The target is a nuclear transport factor 2 family protein from Alphaproteobacteria.

Target sequence: MLTRQDAMAFAQQWAANWKRLAIDTIVDHFAPEGEMRSPLATKLAGSSTIKGRDAIRTYWHAAYGGLSEPHLTLESAAWDGELQRLTVWWSAPLPGGPTRACEMMDFDADHQIVRSEAYYGAGS

Starting minibinder sequence: SNKMGIKVVKLVLKNYGDKDPEAERLLKRLLKALESGGFEEALKVAKKLIKRLGPVDPEFASIFEFVIKDIKKNNPKVRKAAEELLKEVN

Folding the sequences together gives this model.
């Protein structure tokens, strides 16, 4: 089980890794059969749910691997220790315009992400 | 290796190929070039895909820029050509 201190440190590293587009480092935190849900994934991946760490890796390289300087900003993070759930709020200039969003991440007992979901808010 | 670039092209082909027959033809051509090590051909086709699909959706330009970066990373012989193409399309 992750502690609050561990989860909040993870949020900082998550943002740092996205700033560097260290996609493989981020994906390696998923359980092998972990899932990612995003409303943006339907166009490229054919579904809003991407099942499995290998499929998530391919999708994220396709969606974000061509970016030069994502300028991602971590806005806030929240941890629920009973749920083992980290939610991060972030912003970045992505293709299609400025993005404001949050990422919800559920962790298993091995400290791996078993589910994540991206929620996209109003623009600018 | 170019394994990730191949996976990305396969993903686009699977989910977009039936929407644009010329893009489908170019995607298949790109995939064949990547699988056979024809990286100068792959760069040429990736440029064509950016020109065709970038105006339709800027995200396609980004996808094929990743494919070009993947070629550049893994293939020293075409690094200069890949770098020049990235400057041109960026």
């Amino acid at each position: 089980m992750l502690t609050r201190q561990d989860a909040m440190a993870f949020a900082q590293q998550w943002a740092a890794n996205w700033k560097r587009l260290a996609i493989d480092t981020i994906v390696d935190h998923f359980a092998p059969e972990g899932e990612m849900r995003s409303p943006l994934a339907t166009k490229l991946a054919g579904s809003s749910t991407i099942k499995g760490r290998d499929a998530i890796r391919t999708y994220w390289h396709a969606a974000y691997g061509g970016l030069s300087e994502p300028h991602l900003t971590l806005e806030s993070a929240a941890w629920d220790g009973e749920l083992q759930r980290l939610t991060v709020w972030w912003s970045a200039p992505l293709p299609g315009g400025p993005t404001r969003a949050c990422e919800m991440m559920d962790f298993d007992a091995d400290h791996q992400i078993v589910r994540s979901e991206a929620y996209y808010g109003a623009g600018s | 290796s170019n394994k990730m670039g191949i996976k990305v092209v396969k993903l686009v082909l699977k989910n977009y190929g039936d929407k644009d027959p010329e893009a489908e033809r170019l995607l298949k051509r790109l995939l064949k070039a990547l699988e056979s090590g024809g990286f100068e051909e792959a760069l040429k086709v990736a440029k064509k895909l950016i020109k065709r699909l970038g105006p339709v959706d800027p995200e396609f330009a980004s996808i094929f820029e990743f494919v070009i970066k993947d070629i550049k990373k893994n293939n020293p012989k075409v690094r200069k050509a890949a770098e020049e193409l990235l400057k041109e399309v960026n």

Every structure and every judgment about binding here comes from computation, with no experimental measurement behind it.

The first variant makes the binder change L11→H, and predicted affinity falls sharply. In the starting design, which serves as the template, L11 sits in helix 1 and rests against the target's L44. With histidine there, the binder has no reliable placement on the target. A polar ring is probably a poor partner for that leucine, and the template keeps L11.

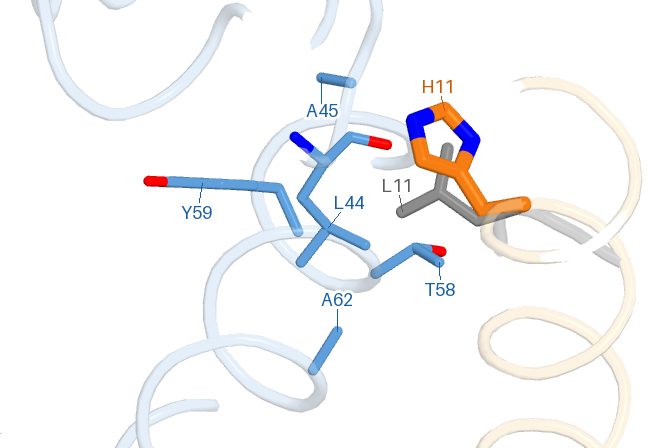
L11→H overlaid on the template's pose, with the old side chain in gray, the new one in orange and target residues L44, A45, T58, Y59 and A62 in blue. Only one of the repeated predictions is pictured each time, with dashes for its possible hydrogen bonds; a bond that most other predictions lack is treated as absent in the text.

M4→T, nearer the start of helix 1, is predicted to diminish binding greatly. The long methionine lies across R57, T58 and H61 on a target helix, whereas the threonine variant yields no trustworthy complex. A short, branched side chain may be unable to span those residues.

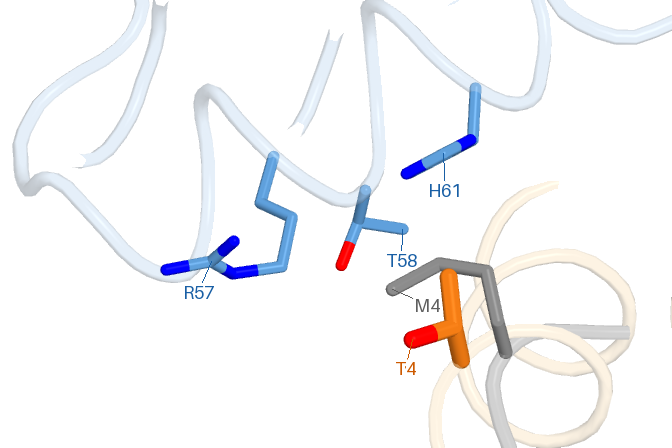
M4→T beside target residues R57, T58 and H61.

With K7→T, predicted affinity drops steeply. K7, also in helix 1, only grazes the target's T58, yet replacing it with threonine leaves the binding geometry uncertain. So faint a contact does not explain the loss. One possibility is that threonine, which branches close to the backbone, unsettles the helix.

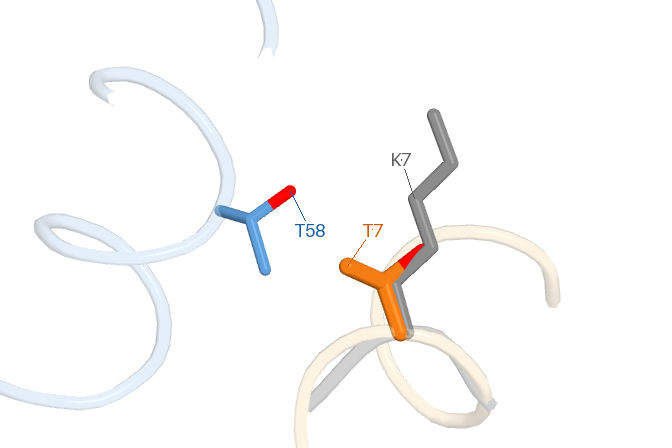
K7→T overlaid on the template's pose, near target residue T58.

The change L11→G brings a large fall in predicted affinity. Glycine removes the side chain that met the target's L44, and no dependable bound arrangement emerges. Lost nonpolar contact and a more flexible helix could both contribute.

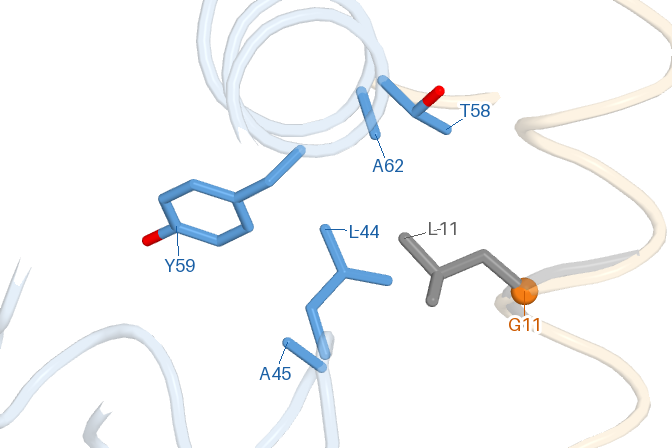
L11→G overlaid on the template's pose, with target residues L44, A45, T58, Y59 and A62.

In helix 4 of the binder, E59→L is predicted to boost binding greatly. The glutamate formed a salt bridge with the target's K43, while leucine only brushes K43, L44 and A63. Those light contacts hardly account for the size of the gain. A charged group is costly to pull out of water, however, and beside these largely nonpolar side chains the salt bridge may not have repaid that cost. This variant becomes the template.

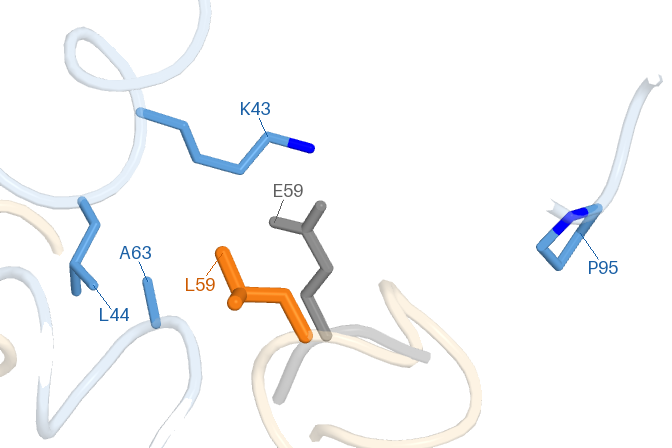
E59→L among target residues K43, L44, A63 and P95.

Predicted affinity falls far below that of the new template with L11→W. Leucine contacted the target's L44, and tryptophan reaches A45, A55, T58 and Y59 as well. Touching more residues need not mean fitting better: the bulky ring may wedge between the target's loop and helix and disturb how the binder sits. L11 stays.

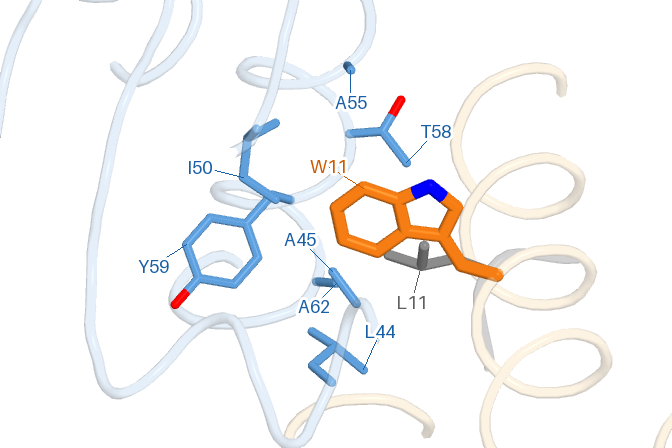
L11→W with target residues L44, A45, I50, A55, T58, Y59 and A62.

Next comes E65→R in helix 4, and predicted affinity rises. Glutamate scarcely reached the target's G66, but arginine makes a hydrogen bond to its backbone, while the binder's K69 gives up its own bond to that residue. Exposed backbone carbonyls in a loop accept hydrogen bonds, which likely favors a long donor over an acid. R65 joins L59 in the template.

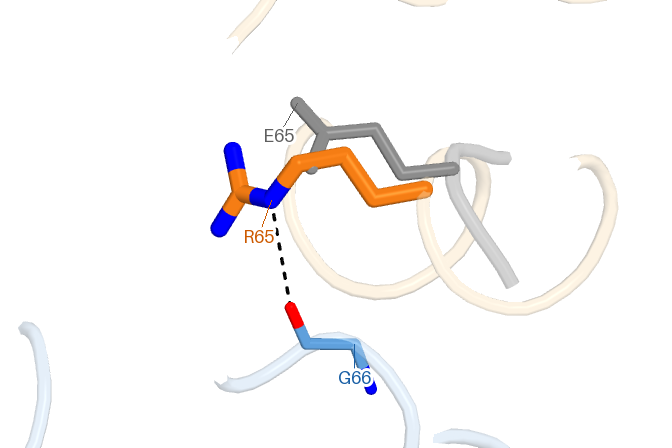
E65→R next to target residue G66.

For V8→M in helix 1, the result is a steep decline in predicted affinity. Valine sits against the target's A62, and with methionine the binder cannot be placed with any certainty. Facing an alanine lets a helix approach closely, so there may be no room for a longer side chain. The change is dropped.

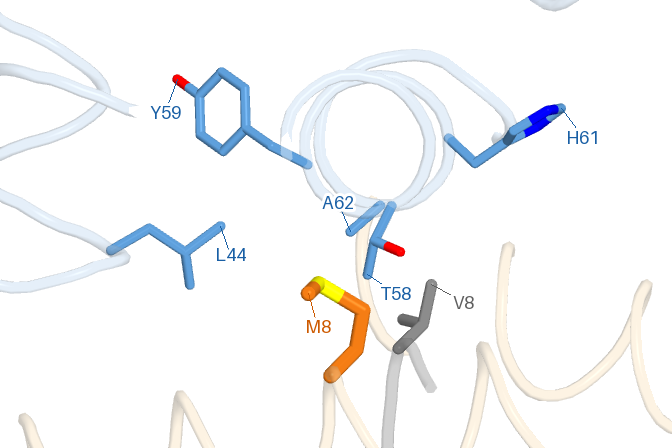
V8→M with target residues L44, T58, Y59, H61 and A62.

F66→Y leaves predicted affinity about where it was. Either ring extends from helix 4 to lie against the target's H61 and G65. The shared aromatic surface appears to do the work, with little added by the hydroxyl, and the template retains F66.

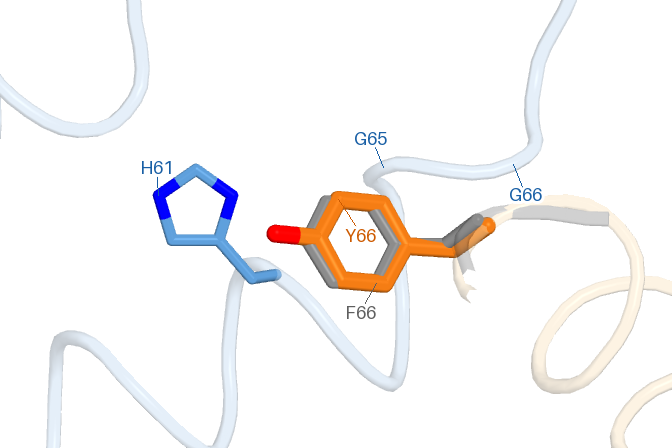
F66→Y alongside target residues H61, G65 and G66.

The variant L11→V is predicted to diminish binding severely. Valine still contacts the target's L44, as leucine did, so the contacts alone give no explanation. Its shorter reach or its weaker preference for helices could be responsible. Being nonpolar is apparently not enough here, and leucine is kept.

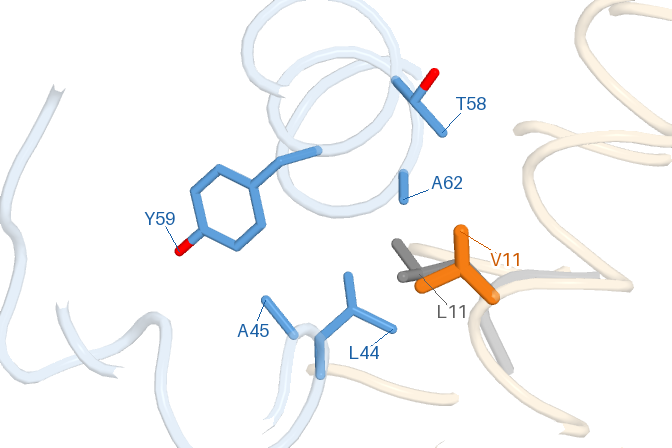
L11→V facing target residues L44, A45, T58, Y59 and A62.

With K7→S, predicted affinity holds steady, and the template is unchanged. Serine, like lysine, only skims the target's T58, suggesting that neither length nor charge is essential. That fits the idea that threonine's branching caused the earlier loss, although threonine was tried on a different template, which may have been less forgiving.

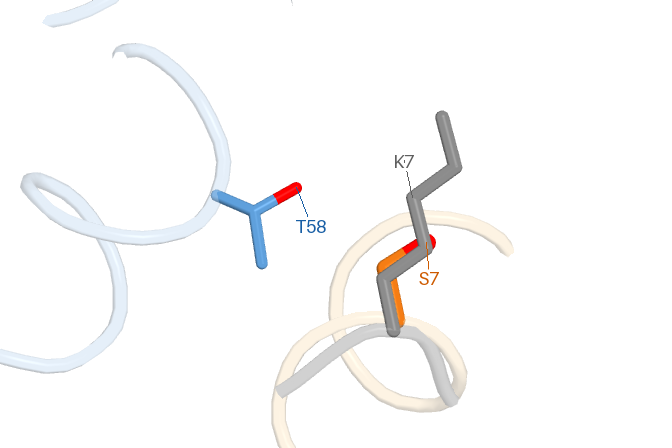
K7→S near target residue T58.

L59→M makes no appreciable difference to predicted binding. Methionine settles against the target's K43 and L44, where leucine made only glancing contact with those two and A63. Their similar performance suggests that replacing glutamate with a nonpolar chain matters more than the exact shape of that chain. L59 is carried forward.

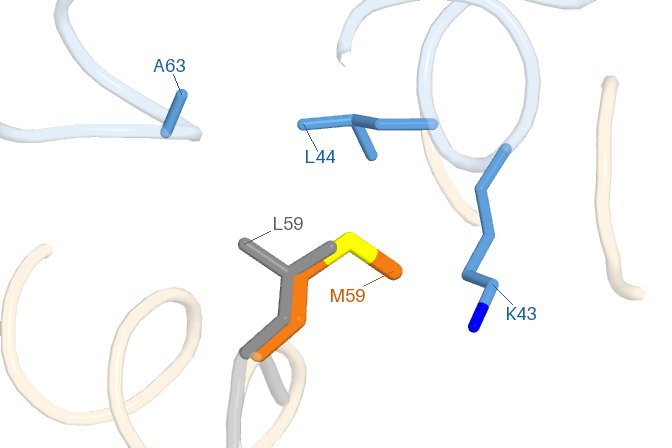
L59→M with target residues K43, L44 and A63.

When L11→W is tried on the template that now includes R65, predicted affinity again falls sharply. Tryptophan adds the target's A45, T58 and Y59 to the L44 contact. Elsewhere, binder S62 gains a hydrogen bond to the backbone of target A63, and binder I63 meets target A62. These additions do not rescue the variant, which supports the inference that the ring is too large for its site.

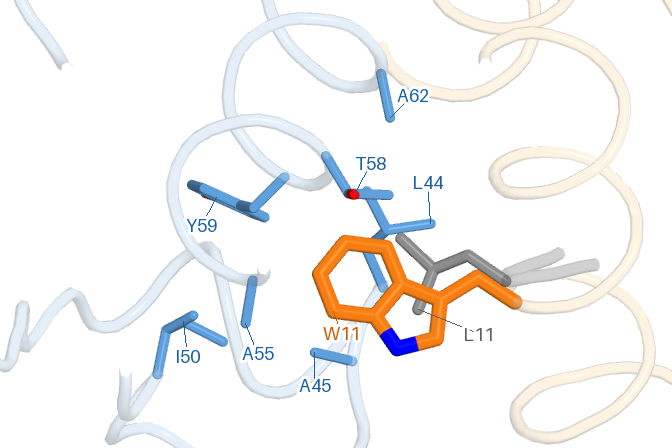
L11→W in the R65 template, with target residues L44, A45, I50, A55, T58, Y59 and A62.

Predicted affinity is essentially unchanged by M4→Q. Glutamine preserves the contacts with the target's R57 and H61 but loses the one with T58. Unlike threonine, it is long and unbranched, so reach may count for more than hydrophobicity, though the two were tried on different templates. M4 remains.

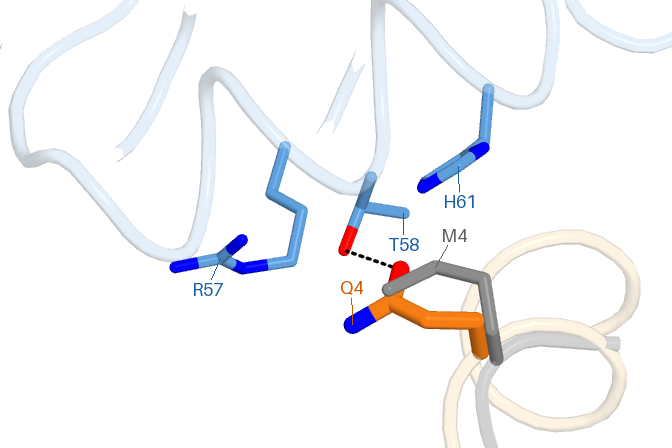
M4→Q beside target residues R57, T58 and H61.

V12→W, in helix 1, lowers predicted affinity by a wide margin. Valine was only just in contact with the target's L44. Tryptophan presses against it, and the binder's F60 gains contact with the target's K43. The new contacts do not reveal the problem, but extra bulk beside L44 may shift the binder unfavorably. The template keeps V12.

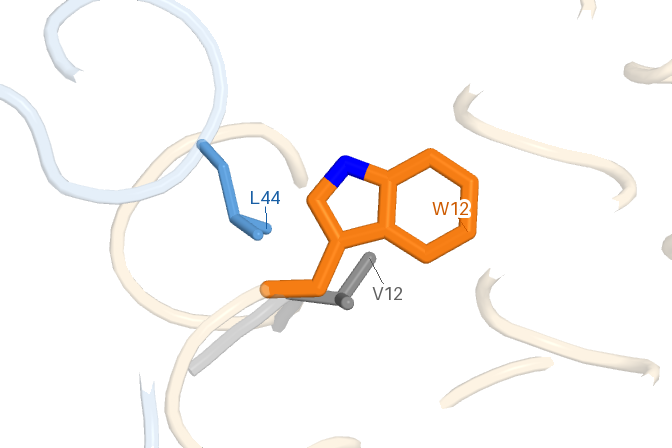
V12→W next to target residue L44.

The helix 4 change I63→S is predicted to boost binding. Isoleucine leaned on the target's L44. Serine instead sits against the target's A62 and hydrogen bonds to its backbone, and the two residues also bond backbone to backbone. The smaller side chain probably lets the main chains draw together.

Other contacts shift too. Binder V8 now meets target H61, binder L11 meets target T58, and binder N15 gains a hydrogen bond to the backbone of target A45. The salt bridge between binder D57 and target K43 is lost. This variant becomes the template.

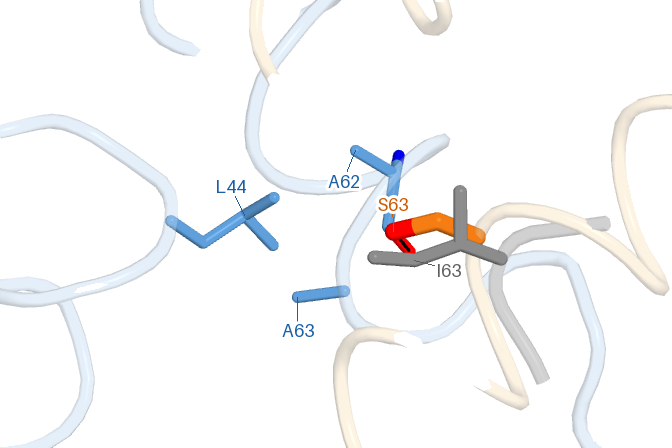
I63→S with target residues L44, A62 and A63.

With K69→R, further along helix 4, predicted affinity stays about level. In the template, lysine hydrogen bonds to the backbone of the target's G65 and L67 and rests on G66. Arginine keeps these contacts and adds a bond to the G66 backbone. Lysine seems to serve this loop well enough already, and it is retained.

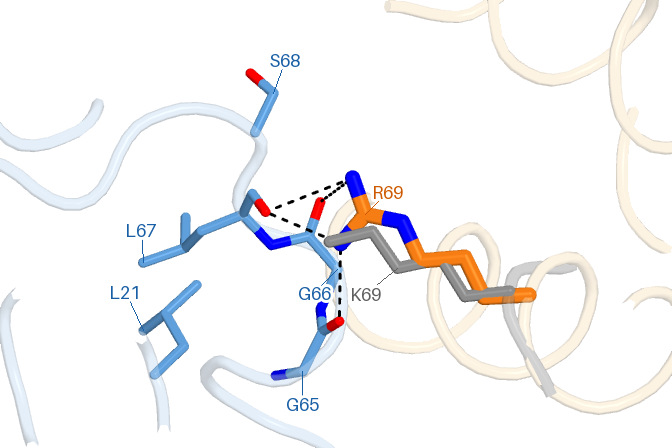
K69→R among target residues L21, G65, G66, L67 and S68.

The best design of the series carries E59→L/I63→S/E65→R. Its predicted affinity is far above that of the starting design, and its interface is modelled with confidence.

Final minibinder sequence: SNKMGIKVVKLVLKNYGDKDPEAERLLKRLLKALESGGFEEALKVAKKLIKRLGPVDPLFASSFRFVIKDIKKNNPKVRKAAEELLKEVN

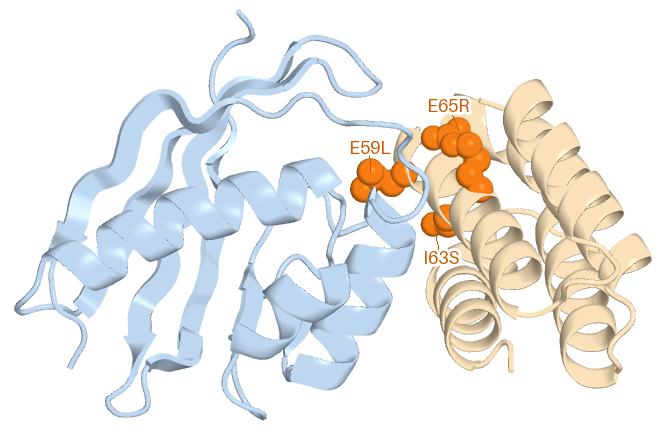
The whole final complex, with the target in pale blue, the binder in pale orange and the side chains changed by E59→L/I63→S/E65→R as orange spheres.

Against this target, the predictions favor a binder that combines closely fitted nonpolar side chains with hydrogen bonds to the target's backbone. On binder helix 1, they favor a long, unbranched methionine or glutamine at position 4 against target R57 and H61, a compact valine at 8 against target H61 and A62, and leucine at 11 against target L44 and T58. Position 11 is especially demanding, since smaller, larger and more polar replacements all fare much worse. Binder N15 bonds to the backbone of target L44 and A45, though no variant tests its importance.

On binder helix 4, the predictions favor leucine or methionine at 59, and in the final model L59 lies against target L40, L44, A63 and Y64. They also favor a small serine at 63 that bonds to the backbone of target A62. The target's loop from G65 to L67 is served by long hydrogen bond donors, arginine at 65 and lysine or arginine at 69, while phenylalanine or tyrosine at 66 covers target H61 and G65.

The choices predicted to diminish binding are threonine at binder position 4 or 7, methionine at 8, tryptophan at 11 or 12, glutamate at 59 or 65, and the bulkier isoleucine at 63. Salt bridges to target K43 appear dispensable, and extra contacts made by a larger side chain are no assurance that predicted affinity will rise.